The target is the flavin reductase domain FMN-binding protein from Thermoprotei.

Target sequence: MYVEVDPGDYHVLHPRPVYLVVSRSRGGRLNVMSASWVSPISDEPFLIAVSIWRGSLTHEYVSETGEFTVNVLGEEHLETAFKAGSVSGREVDKWGLLGLKPYPSRHVSVPGVEGALGILECVVENRVPVGESTLFIAGVKAVRVNRDLYGRYGWNLGKARILMHAGGRAFTVSGRLLLAGRS

Starting minibinder: SQEERVERYQELFKELEELAEEYAEKNGLDPDKVLESVINFFKEDIDLEDYEKAIEKLKKLLQ

Backbone model:
């Protein structure tokens, strides 16, 4: 039996992995945003889409420089992800507040986050207005992963607890590996 | 200063949490659902004014 919910309740599409998206202004200032509306959208070329609210500082920085990193998070990053989403980089220096350390990038000016499970270096190729947000479409120029946590099926789900956002301050982590075609 | 702003965020978040808990208890609701109804932690940058508005909303509901 179904129940109807508000048609605007996007939480039906959660839990989703949550990432830190790092951006840099032309003046060199870094910001960081928690984001769960990130998706691969093409595999050749490898393109991702990130939906970013137009009022955010991240939107401003990504619009200015056309570059960002996407940082894959694990269970240990729960408090960092929540705090990054709970304050505005217009009000505070989030990098200092969260004690983040940069990991140098090879193909973009924007660093990754040291200690992330994986880091994607991204260059904006297109942007599409969607409601009050911009959908940034980006080419992935480099991908790094923690070698101890990544294997045949992508993340080793026996070791990597991929952080996922459910809603508000509720999170979960990736569950056990399931393989289709085995009955 | 940045330290003062950080402290202000922490104070407002704590107050908002307490009000959400109080409202949820009085109404048989989930306090995290109450909190989410007045503030969206992940869809937009949250500034100090956003916290103040969320607090105001809960105080009115508790009258």
């Amino acid at each position: 039996m179904y129940v109807e919910v508000d048609p605007g309740d996007y939480h039906v599409l959660h839990p989703r992995p949550v990432y830190l998206v790092v951006s840099r202004s032309r003046g060199g200032r870094l910001n960081v945003m928690s984001a769960s509306w990130v998706s691969p959208i093409s595999d050749e070329p490898f393109l991702i889409a990130v939906s970013i609210w137009r009022g955010s500082l991240t939107h401003e920085y990504v619009s200015e420089t056309g570059e960002f990193t996407v940082n894959v998070l694990g269970e240990e990053h729960l408090e960092t992800a929540f705090k990054a989403g709970s304050v505005s980089g217009r009000e505070v220096d989030k990098w200092g507040l969260l004690g983040l350390k940069p990991y140098p990038s090879r193909h973009v000016s924007v660093p990754g986050v040291e200690g992330a499970l994986g880091i994607l270096e991204c260059v904006v190729e297109n942007r599409v207005p969607v409601g009050e947000s911009t959908l940034f479409i980006a080419g992935v120029k480099a991908v790094r992963v923690n070698r101890d946590l990544y294997g045949r099926y992508g993340w080793n789900l026996g070791k990597a607890r991929i952080l996922m956002h459910a809603g508000g301050r509720a999170f979960t982590v990736s569950g056990r590996l399931l393989l289709a075609g085995r009955s | 200063s940045q330290e003062e702003r950080v402290e202000r965020y922490q104070e407002l978040f704590k107050e908002l949490e307490e009000l959400a808990e109080e409202y949820a208890e009085k109404n048989g609701l989930d306090p995290d659902k109450v909190l989410e109804s007045v503030i969206n932690f992940f869809k937009e940058d949250i500034d100090l004014e956003d916290y103040e508005k969320a607090i105001e909303k809960l105080k009115k509901l508790l009258q």

Every structure and change in binding described here comes from computation, not measurement.

## Design 1: Leu48→Asn

When Leu48→Asn is introduced into the binder's third helix, the predicted complex is far weaker. Leu48 only grazes the target's Glu91, yet with asparagine no reliable binding pose emerges. So small a contact doesn't explain the loss; perhaps the leucine supports the binder's own fold.

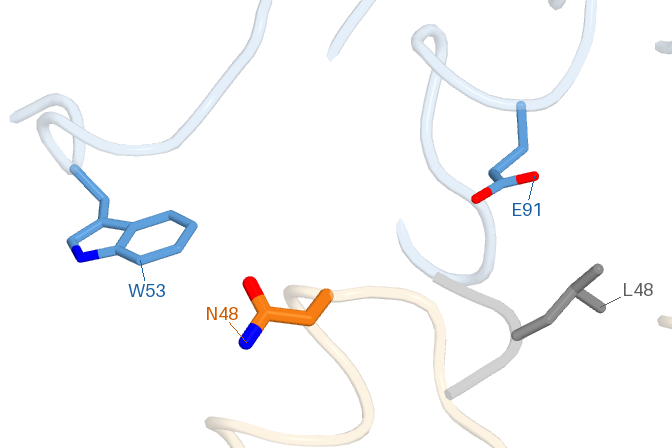
Leu48→Asn laid onto the earlier pose, with the old side chain gray, the new one orange, and target Trp53 and Glu91 blue. Here and below, any dashes link polar atoms that lie close in one sampled model; some don't hold up in repeat predictions, and the text doesn't count them.

## Design 2: Asp47→Val

If we introduce Asp47→Val in the binder's loop, we see much tighter predicted binding. Asp47 holds its negative charge close to the target's negative Glu91. Valine keeps the contact without the charge, which probably relieves repulsion. This design becomes the reference, the best so far and the base for further substitutions.

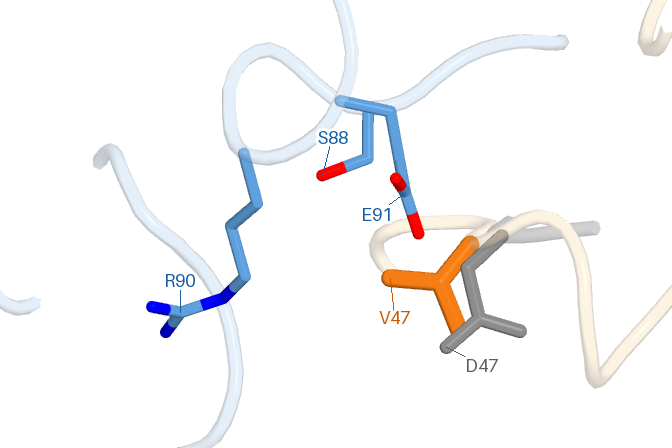
Asp47→Val beside target Ser88, Arg90 and Glu91.

## Design 3: Lys33→His and Lys43→Arg

Predicted binding improves after Lys33→His and Lys43→Arg. Position 33, in the second helix, has no lasting target contact either way. In the loop, Lys43 only brushes the target, whereas Arg43 lies against its Trp37 and hydrogen-bonds to its Ser51 and Ser133. Arginine's broad, flat tip suits such partners, though the pairing leaves the credit uncertain. Both substitutions join the reference.

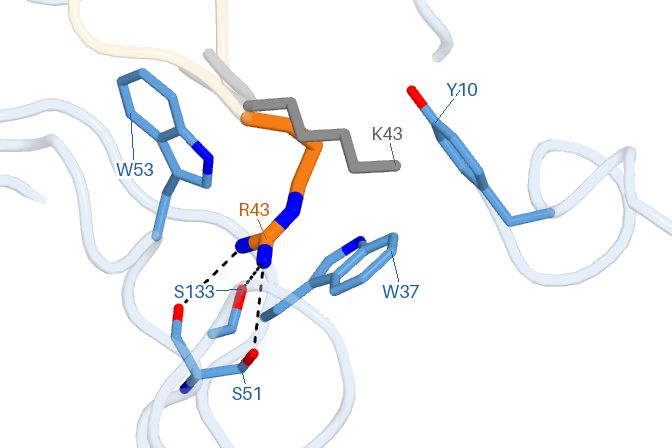
Lys43→Arg among target Trp37, Ser51, Trp53 and Ser133.

## Design 4: Glu36→Asp

When Glu36→Asp shortens a side chain in the second helix, the modelled complex is weaker. Glu36 nestles against the target's His11, Gly167 and Gly168, hydrogen-bonding to His11 and the Gly168 backbone. Aspartate keeps the His11 bond and touches Gly168 but loses the rest. With the charge unchanged, reach seems to matter. We keep Glu36.

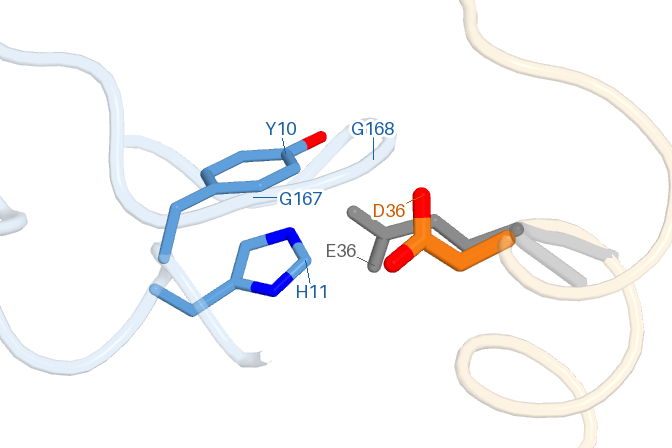
Glu36→Asp near target His11, Gly167 and Gly168.

## Design 5: Arg43→Asn

Introduce Arg43→Asn, and we see much looser predicted binding. The contact with the target's Trp37 and the hydrogen bonds to its Ser51 and Ser133 disappear, leaving only a faint touch on its Trp53. Asparagine can hydrogen-bond, but is probably too short to reach these partners. Arg43 stays.

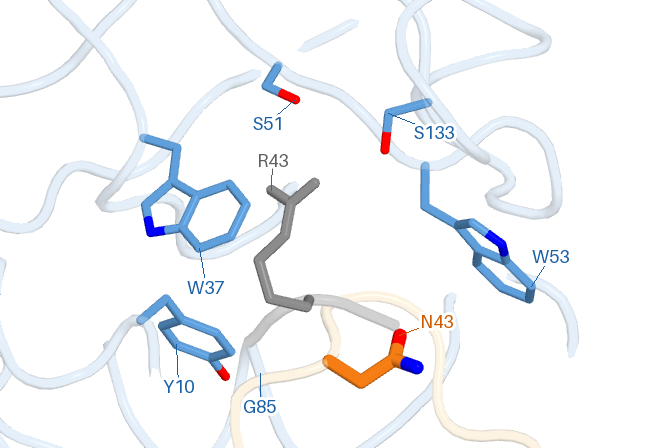
Arg43→Asn with target Trp37, Ser51, Trp53 and Ser133.

## Design 6: Tyr9→Arg and Leu48→Ile

Predicted binding after Tyr9→Arg and Leu48→Ile is sharply reduced. Tyr9, in the first helix, rests on the target's Val87, Glu91 and Val92 and hydrogen-bonds to its Ser88 backbone, while Leu48 now makes a backbone hydrogen bond to Glu91. The variant has no dependable pose. Arginine may suit the valines poorly, or isoleucine's branching may disturb the third helix. Neither is kept.

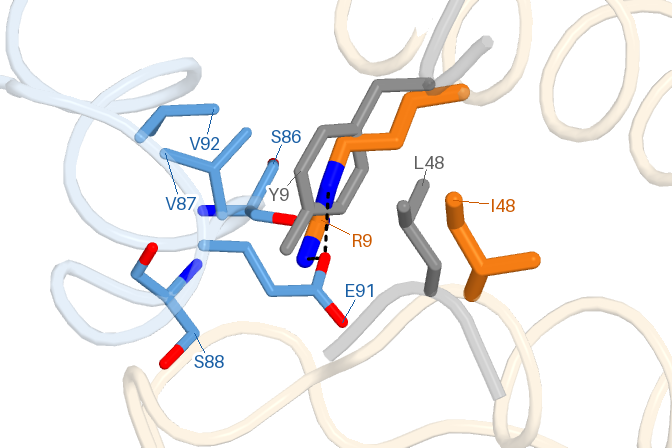
Tyr9→Arg and Leu48→Ile near target Val87, Ser88, Glu91 and Val92.

## Design 7: Glu36→Ser and Phe42→Tyr

When Glu36→Ser and Phe42→Tyr are introduced, the predicted complex is weaker. Serine gives up glutamate's hydrogen bonds and hardly reaches the target's Gly168. In the loop, Phe42 sits among the target's Val18, Ser34, Phe82, His165 and Phe171, but tyrosine meets its Tyr10 instead, perhaps because a hydroxyl fits that largely nonpolar site badly. Binder Arg43 also loses its hold on Trp37 and Ser51. Either substitution could be responsible, and the reference stands.

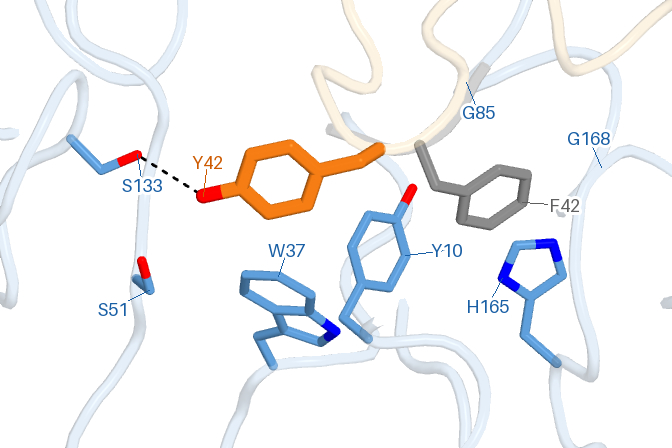
Phe42→Tyr with target Tyr10, Trp37 and His165.

## Design 8: Gln2→Lys and Asp32→Glu

If we introduce Gln2→Lys and Asp32→Glu, we see far looser predicted binding. Gln2, in the first helix, touches the target's Val92 and hydrogen-bonds to its Asp93 backbone. Lysine loses both and brings a positive charge near the target's Arg29. Glu32, in the second helix, preserves the salt bridge to target Arg169, so lysine is the likelier cause, although binder Arg43 also loses hydrogen bonds. Both substitutions are dropped.

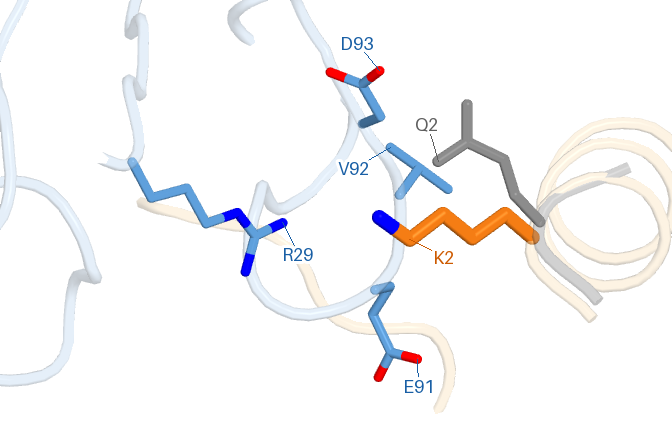
Gln2→Lys near target Arg29, Val92 and Asp93.

## Design 9: Glu44→Gly

Binding after Glu44→Gly is predicted to improve. Glu44 leans on the target's Trp53, whereas glycine makes a backbone hydrogen bond to its Lys94. Binder Phe42 shifts from the target's Val18 and Ser34 toward its Tyr10, His11 and His14, and binder Asn40 loses its bond to Tyr10. Glycine's flexibility may let the loop settle into a better fit. This is the new reference.

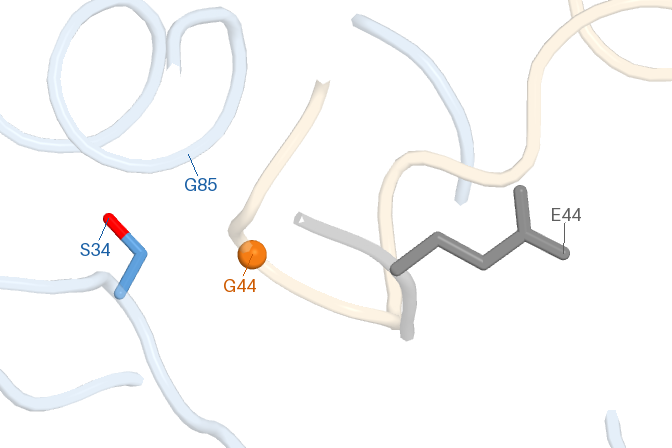
Glu44→Gly near target Ser34 and Gly85, with the old binder laid onto the new pose.

## Design 10: Val6→Thr

When Val6→Thr is introduced into the first helix, the modelled complex is about as tight as before. Val6 sits against the target's Val92 and Leu97, which the similarly shaped but more polar threonine only skims. That nonpolar contact apparently contributes little. The reference retains valine.

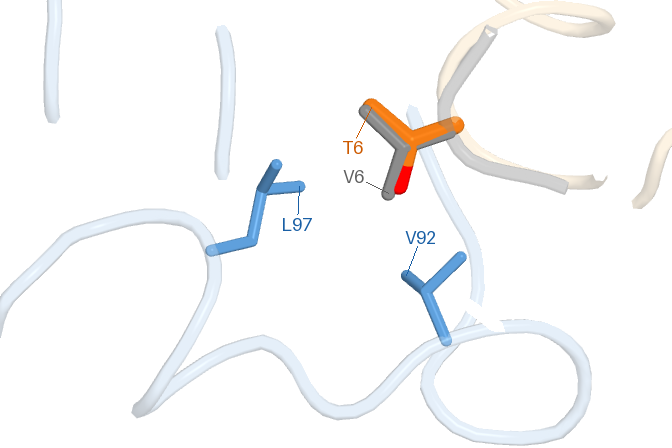
Val6→Thr facing target Val92 and Leu97.

## Design 11: Val47→Thr

With Val47→Thr, we see essentially steady predicted binding. Threonine touches the target's Glu91 just as valine does. Since a polar residue serves about equally well, the earlier gain here probably came from removing the negative charge rather than adding a nonpolar group. Val47 remains.

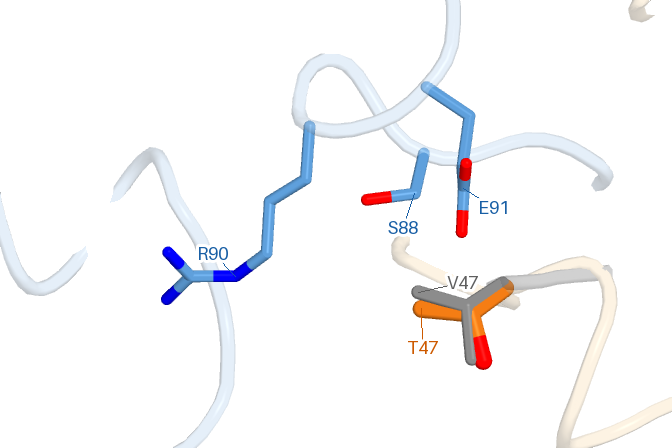
Val47→Thr beside target Ser88, Arg90 and Glu91.

## Design 12: Asp45→Tyr and Tyr51→Thr

Predicted binding after Asp45→Tyr and Tyr51→Thr falls steeply. Asp45, in the loop, tucks against the target's Ser56 and hydrogen-bonds to its Ser88 and the Leu57 backbone. Tyr51 reaches from the third helix to the target's Ser86 backbone. No convincing pose is found for the variant. A ring may crowd the first site, or threonine may fall short of the second. Neither carries forward.

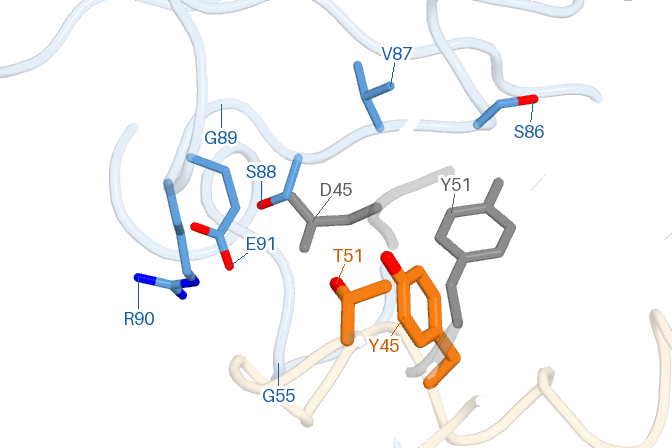
Asp45→Tyr and Tyr51→Thr laid onto the earlier pose, near target Ser86, Val87 and Ser88.

## Design 13: Tyr9→Gln and Ile46→Leu

When Tyr9→Gln and Ile46→Leu are introduced, the predicted complex is far weaker. Of tyrosine's target partners, glutamine retains only Val87. In the loop, Ile46 pairs backbone to backbone with the target's Val87 and Ser88; leucine keeps the Ser88 bond but loses the one to Val87. Both the missing ring and the looser pairing could contribute. The reference is unchanged.

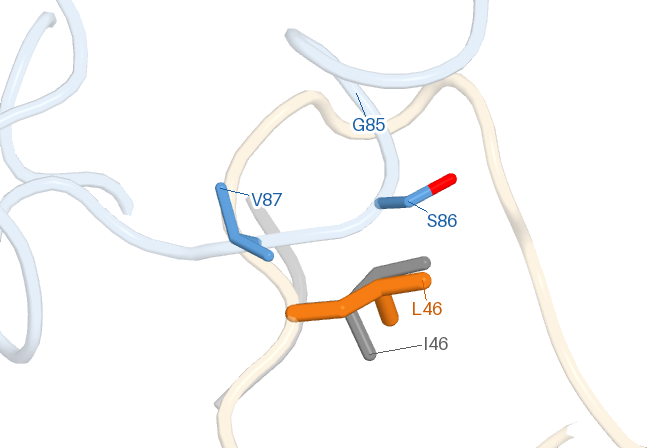
Ile46→Leu alongside target Gly85, Ser86 and Val87.

## Design 14: Glu36→Gln and Phe42→His

If we introduce Glu36→Gln and Phe42→His, we see little change in predicted binding. Glutamine loses the target's Gly168 but keeps its His11 and Gly167, again suggesting that length matters more than charge. Histidine gives up most of phenylalanine's contacts but hydrogen-bonds to the target's Tyr10 and touches its Trp37. A gain from one substitution could mask a loss from the other. Neither is adopted.

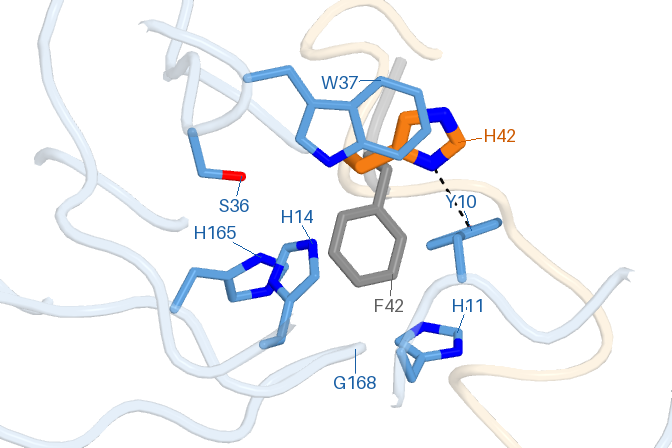
Phe42→His among target Tyr10, His11, His14, Trp37 and His165.

## Design 15: Arg43→Tyr and Gly44→Val

Binding after Arg43→Tyr and Gly44→Val is predicted to be greatly reduced. In the current reference, Arg43 lies on the target's Trp53 and forms a salt bridge with its Glu132, while Gly44 bonds to its Lys94. The variant yields no trustworthy pose. Tyrosine cannot supply the charge, and valine restricts the backbone, so either could unseat the loop. Arg43 and Gly44 stay.

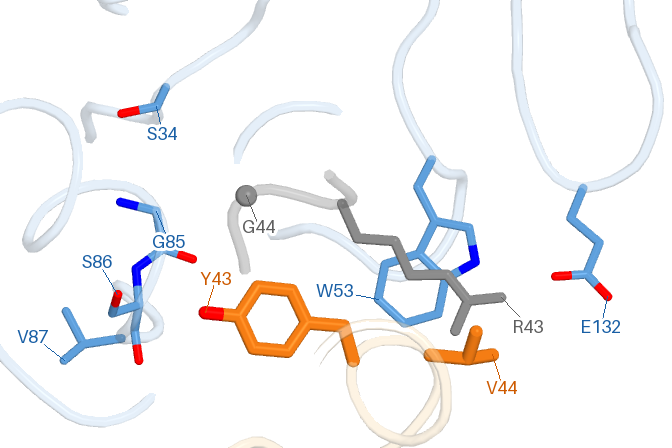
Arg43→Tyr and Gly44→Val laid onto the earlier pose, near target Trp53 and Glu132.

## Design 16: Asp45→Glu

When Asp45→Glu is introduced, the modelled complex is weaker. Glutamate keeps aspartate's contacts and adds a salt bridge to the target's Arg90 and a backbone bond to its Gly85. However, binder Gly44 loses target Lys94, and binder Val47 and Leu48 lose target Glu91. The longer side chain seems to displace its neighbors, costing more than it gains. We keep Asp45.

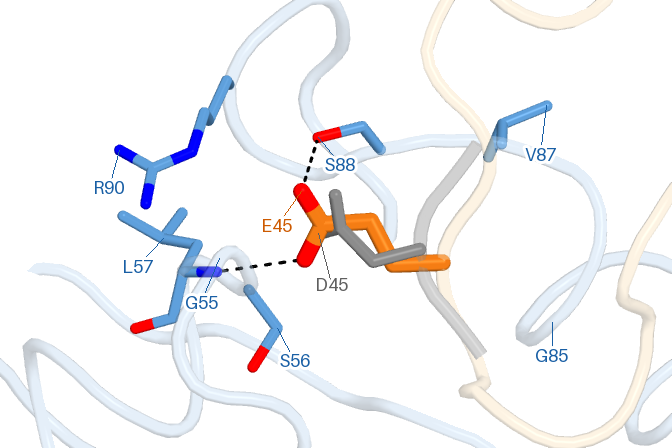
Asp45→Glu among target Ser56, Leu57, Gly85, Ser88 and Arg90.

## What the target wants

The best overall is design 9, which carries Lys33→His, Lys43→Arg, Glu44→Gly and Asp47→Val. It has a confidently modelled interface and is predicted to bind far better than the starting binder.

Final sequence: SQEERVERYQELFKELEELAEEYAEKNGLDPDHVLESVINFFRGDIVLEDYEKAIEKLKKLLQ

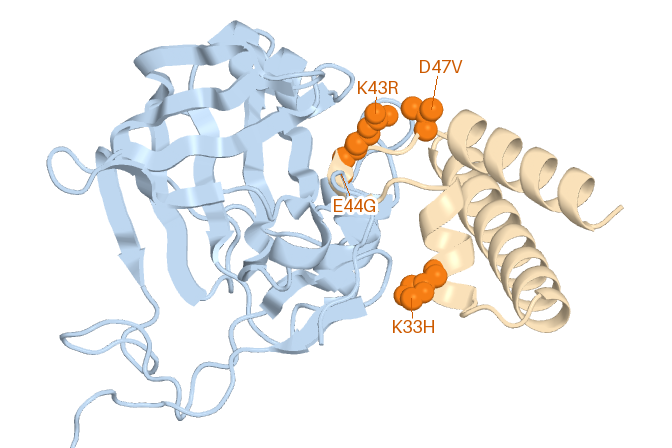
The final complex, with the target pale blue, the binder pale orange and the side chains that differ from the start as orange spheres.

The predictions favor a closely fitted binder loop: a ring at 42, a long, positive arginine at 43, flexible glycine at 44, short aspartate at 45, and an uncharged residue at 47 beside the target's Glu91. In the binder's helices, they favor leucine at 48 and a long polar side chain at 36 that reaches the target's His11. They also support keeping binder Gln2, Tyr9, Ile46 and Tyr51, although these were changed only in pairs. Binder Glu17 and Asp32 supply salt bridges to the target's Arg169, but their contribution was never isolated.

The predictions argue against negative charge beside the target's Glu91, shorter side chains at binder positions 36 and 43, a longer one at 45 and, less certainly, positive charge near the target's Arg29.